The target is a response regulator from Rhodospirillales.

Target sequence: MAKVLIVDDSRLVRLTIKTILSRAEGMEVVGEAENGREGVDMARELNPDVVTLDIEMPVMNGIECLRRLRILSPAKVIVLSSLTHPASPKAVEARLVGADAVIGKPSGSVSKDVDASGGNLLVETIHRVMGNGPRGEMPA

Starting binder sequence: NYLDRAKDFVELYIEIGEYLRENDDDDDLADIVDELADHAKKLIKLFDEDPDEFEDKFEDFVDLLRRYFR

Nothing here was measured: every structure and every effect on binding is a computed prediction.

Would L12E in the starting binder be considered an affinity-maturing change? No, it is predicted to erode affinity severely. The binder's Leu12, in helix 1, lies against target Thr19, Ile20 and Arg23, whereas the glutamate variant cannot be placed reliably on the target. Burying a charge against this partly nonpolar patch is probably costly. The starting design remains the template, the best design so far and the basis for the next variant.

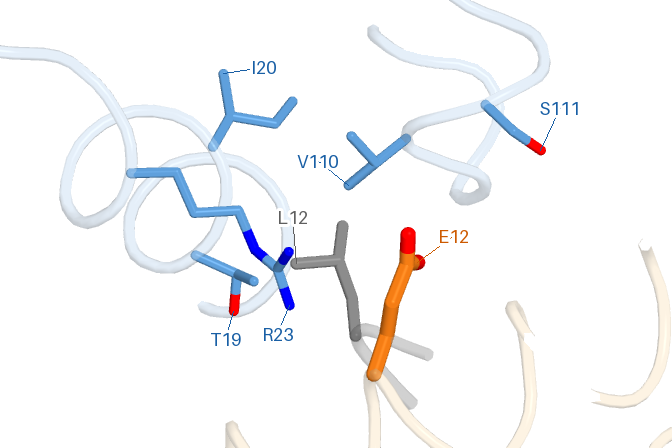
L12E beside target Thr19, Ile20 and Arg23, with the old side chain in gray, the new one in orange and target residues in blue. Only one of the repeated predictions is pictured each time, with dashes for its possible hydrogen bonds; a bond that most other predictions lack is treated as absent in the text.

Does F69E make the binder stick better to the target? Yes, predicted binding improves. Phe69, at the end of binder helix 3, touches target Leu12, Val13, Lys105 and Ser107. Glutamate gives up Leu12, keeps the others and hydrogen-bonds to Ser107, including its backbone, while binder Leu36 takes over against target Leu12. The new bonds plausibly suit this polar loop better than a ring does. F69E enters the template.

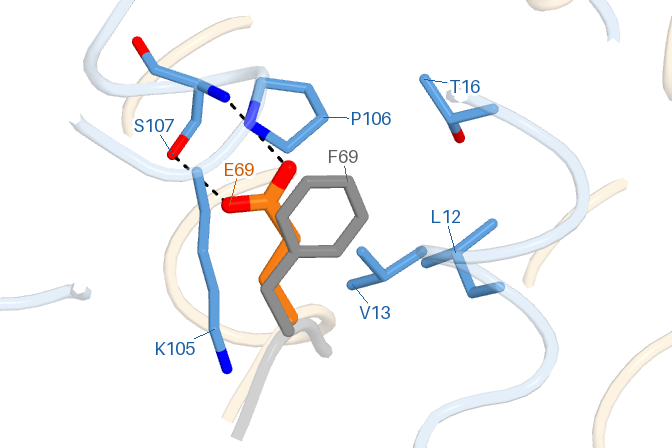
F69E with target Leu12, Val13, Lys105 and Ser107.

What happens to binding when the binder carries R66A and E69D? It is predicted to deteriorate, so neither is kept. Binder Arg66 only grazes target Ser82 and Ser107, and alanine makes no lasting contact. Asp69 loses the glutamate's hold on target Val13, Lys105 and Ser107, bonding to Ser10 instead, and the binder shifts. Aspartate may be too short to reach Ser107, though the two changes are not separated.

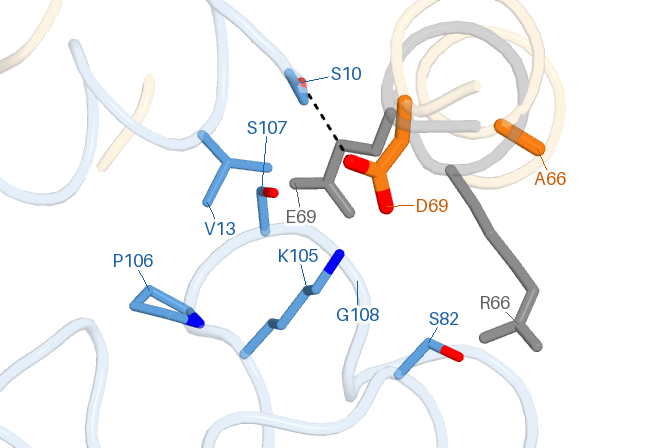
E69D and R66A with target Ser10, Ser82, Lys105 and Ser107.

How are D8S and E69R expected to compare with the template? Binding is likely to be greatly impaired, and both are dropped. Binder Asp8, in helix 1, has a backbone-mediated hydrogen bond with target Arg23, while serine merely brushes Gly118. Arg69 loses the bonds to target Ser107 and scarcely reaches Ser10. A positive charge near target Lys105 is a plausible cause, but D8S may contribute.

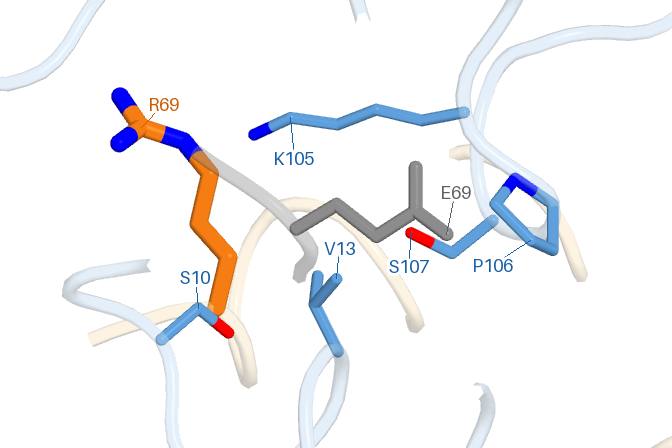
E69R with target Ser10, Val13, Lys105 and Ser107.

Would R5W with E15A count as affinity maturation? No, predicted affinity erodes, and the template stands. In binder helix 1, Arg5 hydrogen-bonds to the backbone of target Val114, while tryptophan rests on Val110 and Val114 and bonds to the Gly119 backbone. Ala15 loses the glutamate's salt bridge to target Arg23 and most of its contact with Thr19. Either change could be responsible.

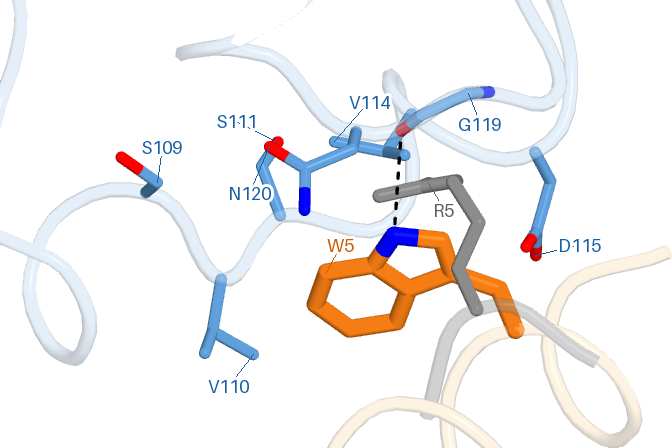
R5W with target Val110, Val114 and Gly119.

Do D4N and I16V help the binder hold the target? Yes, modelled binding improves, and both join the template. Binder position 4 makes no lasting contact either way, and Val16 touches the same target residues as isoleucine: Leu15, Thr16 and Thr19. Nearby, binder Arg5 gains a bond to the target Ser111 backbone and Tyr19 reaches Lys18, while a few other contacts fade. The smaller valine may let helix 1 settle differently, but neither change is tested alone.

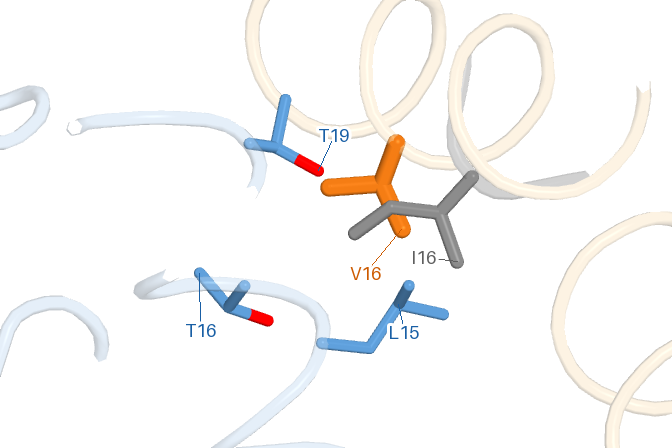
I16V with target Leu15, Thr16 and Thr19.

What becomes of binding with F9L and E15N? It probably improves, so both are carried forward. Binder Phe9 touches target Ser107 and Val110, and leucine keeps only Val110. Asn15 lies against target Arg23 without the glutamate's salt bridge. These contacts do not explain the gain, although they suggest that neither the ring nor the salt bridge is essential.

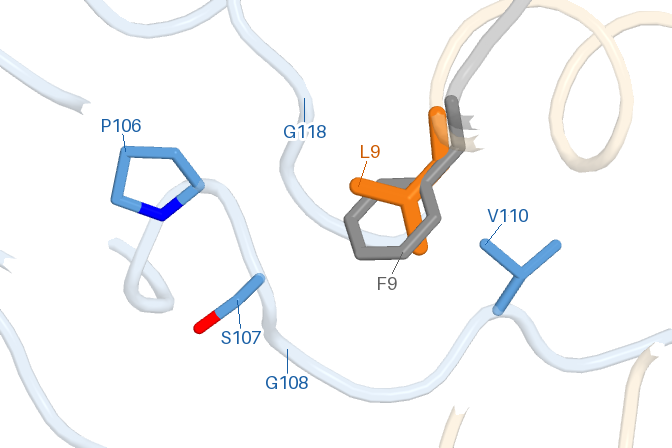
F9L with target Ser107 and Val110.

What is the expected outcome of V62R? Binding is likely comparable to the template's, and the change is not adopted. Val62, in binder helix 3, has no steady contact, whereas arginine reaches the backbone of target Val110 with a hydrogen bond. That bond may only repay the cost of ordering a long, flexible side chain.

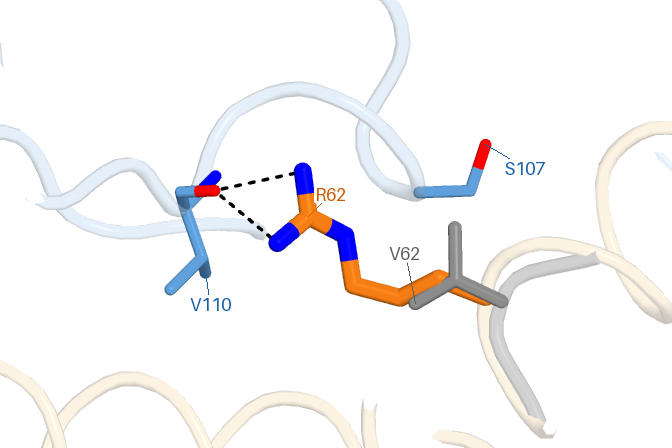
V62R with target Ser107 and Val110.

Would E11K and D56R mature affinity? No, predicted affinity stays flat, and the template is unchanged. Neither binder position, in helices 1 and 3 respectively, engages the target before or after, which probably explains why reversing both charges matters so little.

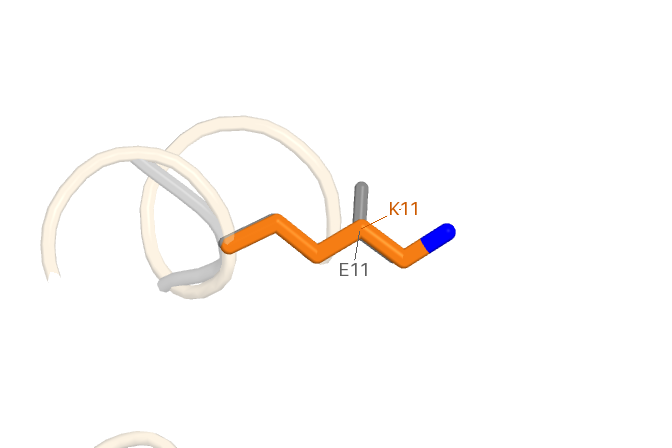
E11K, with no target residue near enough to draw.

Does E59K make the binder stick better? No, computed binding stays roughly where it was, and Glu59 is retained. Neither glutamate nor lysine at this spot in binder helix 3 holds on to the target, so its charge appears unimportant.

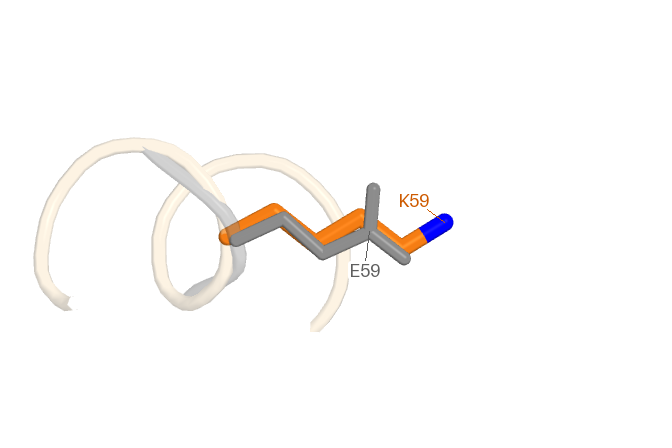
E59K, with no target residue within drawing range.

What happens when the binder carries N1S? Binding probably stays level, so the template keeps Asn1. This first residue only skims target Asp115, and serine loses even that. Binder Arg66 gains a bond to the target Ser107 backbone, with no evident benefit.

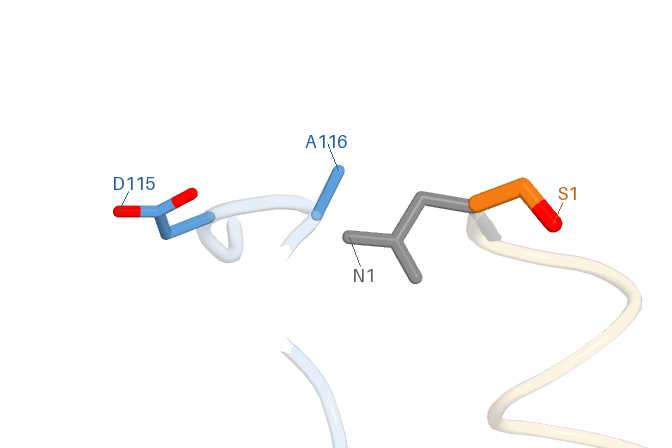
N1S near target Asp115 and Ala116.

Where is N1S combined with D8G expected to stand? Binding is likely comparable, and neither is kept. Ser1 again lets go of target Asp115. In this template binder Asp8 no longer engages the target, and neither does glycine. Glycine often destabilizes helices, but no penalty is apparent here.

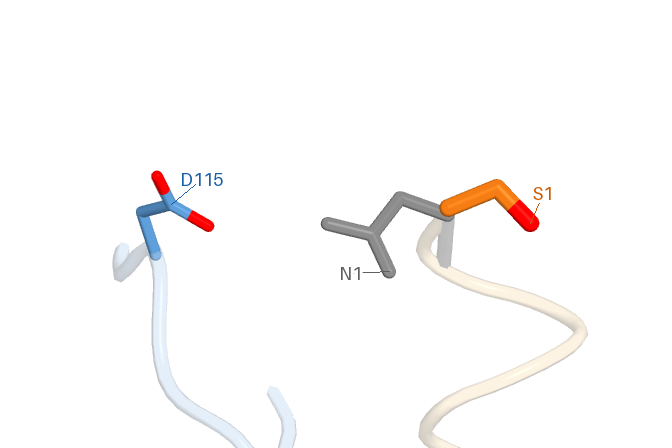
N1S near target Asp115.

Would N1S with N15D be an affinity-maturing pair? No, affinity is predicted to stay flat, leaving the template as it is. Ser1 behaves as before. Binder Asp15 keeps the asparagine's contact with target Arg23 and adds a salt bridge, while Glu69 loses touch with target Leu12. Since N1S alone is neutral, the salt bridge seems worth little, perhaps because water competes for both charges.

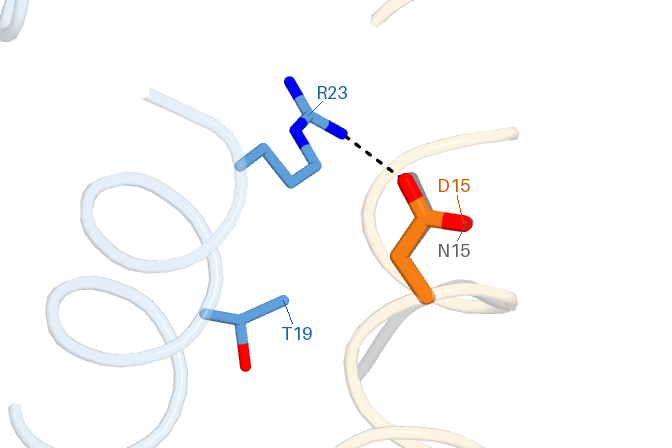
N15D with target Thr19 and Arg23.

Does L65A tighten the binder's grip? No, predicted binding becomes far worse, and Leu65 stays. This leucine in binder helix 3 rests on target Ser107, and with alanine no dependable binding arrangement emerges. Removing its bulk may leave a gap at the interface or loosen the binder's own helical packing.

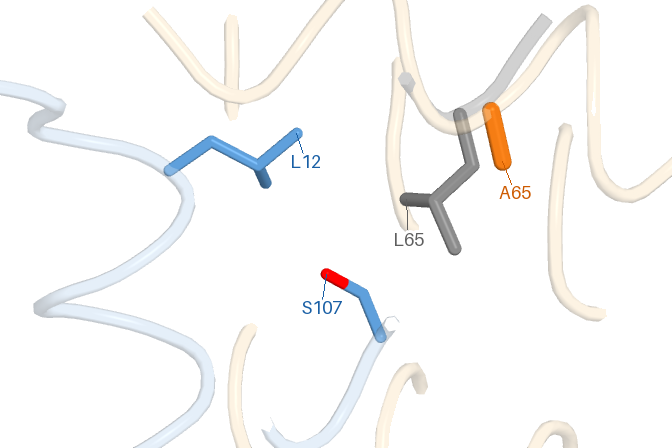
L65A, drawn in the template's pose, with target Leu12 and Ser107.

What do Y19W and L29Q do to binding? It probably deteriorates sharply, and both are discarded. Binder Tyr19 lies along the target helix at Leu15, Lys18, Thr19 and Ser22, while Leu29, in binder helix 2, leans on target Arg11. The variant has no well-defined position on the target. Tryptophan may be too bulky, or glutamine too polar, and the pair cannot tell us which.

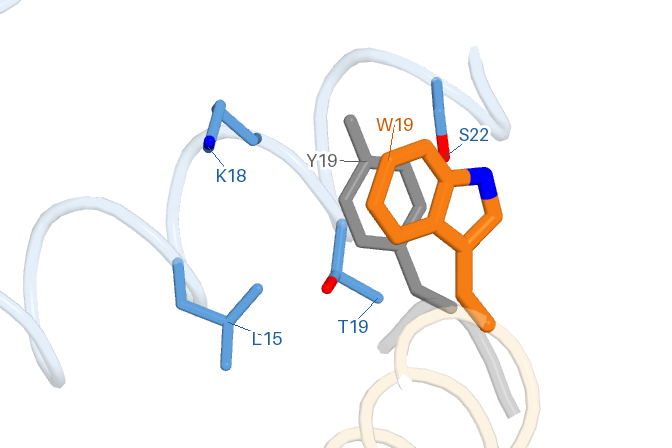
Y19W, drawn in the template's pose, with target Leu15, Lys18, Thr19 and Ser22.

What outcome is expected from R5L and L9K? Binding is likely to be heavily impaired, so neither is adopted. Binder Arg5 touches target Val110, bonds to the backbones of Ser111 and Val114, and forms a salt bridge with Asp115, while binder Leu9 also covers Val110. The variant finds no convincing fit. Leucine's side chain cannot make those polar bonds, and lysine would bring charge against a nonpolar valine, so both may hurt.

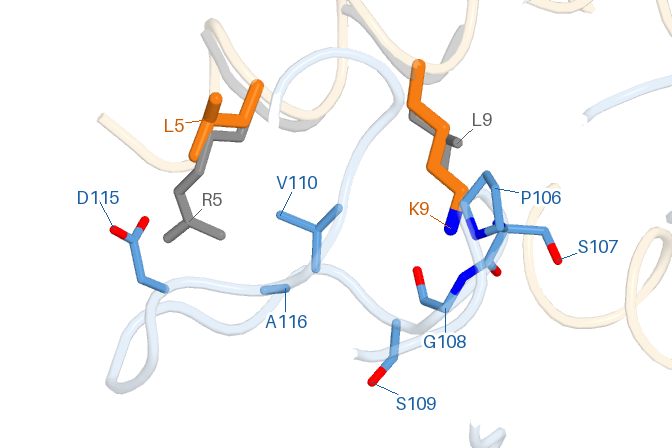
R5L and L9K, drawn in the template's pose, with target Ser107, Val110 and Asp115.

Would E18Y mature affinity? No, it is predicted to erode affinity greatly, and it is left out. Glu18, in binder helix 1, only just reaches target Arg23, and tyrosine makes no steady contact. Elsewhere, binder Tyr13 gains contact with target Leu12 and binder Asp28 loses its salt bridge to target Arg11. These modest shifts do not readily explain so large a drop.

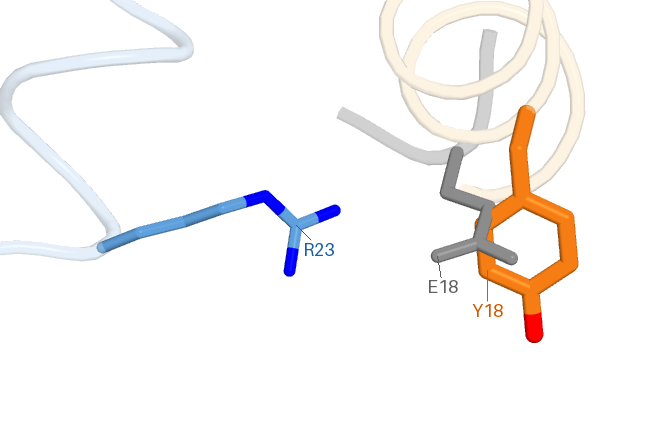
E18Y near target Arg23.

The best design overall carries D4N, F9L, E15N, I16V and F69E. It is predicted to bind far better than the starting design, with a confidently modelled interface.

Final binder sequence: NYLNRAKDLVELYINVGEYLRENDDDDDLADIVDELADHAKKLIKLFDEDPDEFEDKFEDFVDLLRRYER

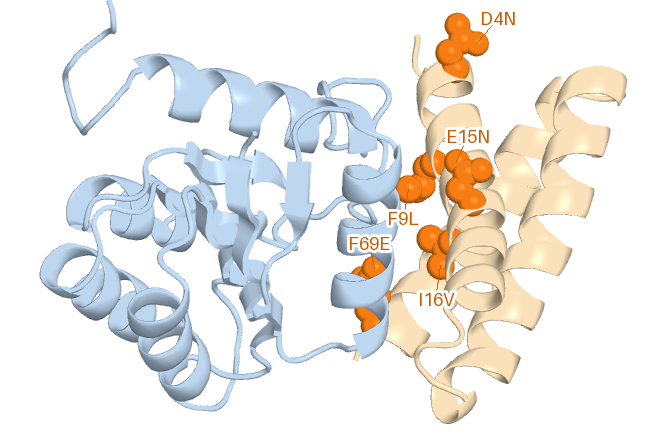
The final complex, with the target in pale blue, the binder in pale orange and side chains that differ from the start as orange spheres.

What does this target want from a binder? Along its helix from Arg11 to Arg23, the predictions favor nonpolar and aromatic packing from binder Leu12, Val16, Tyr19 and Leu29, with binder Tyr13 hydrogen-bonding to target Thr16. Binder Asp25, Asp26 and Asp28 pair with target Lys18 and Arg11, though these aspartates are never varied.

Along the target loop from Pro106 to Ala116, the predictions favor a mixture. Binder Arg5 supplies backbone bonds and a salt bridge, Tyr2, Leu9 and Phe58 cover target Val110, and Leu65 and Glu69 meet target Ser107 with bulk and hydrogen bonding, respectively.

They argue against glutamate at binder position 12, alanine at 65 and tyrosine at 18. Less certainly, since these changes come in pairs, they discourage replacing Arg5, Tyr19 or Leu29, putting lysine at 9, or shortening Glu69 or reversing its charge. Changes at binder positions 1, 11, 56 and 59, or added polar bonds from 15 and 62, bring no predicted gain.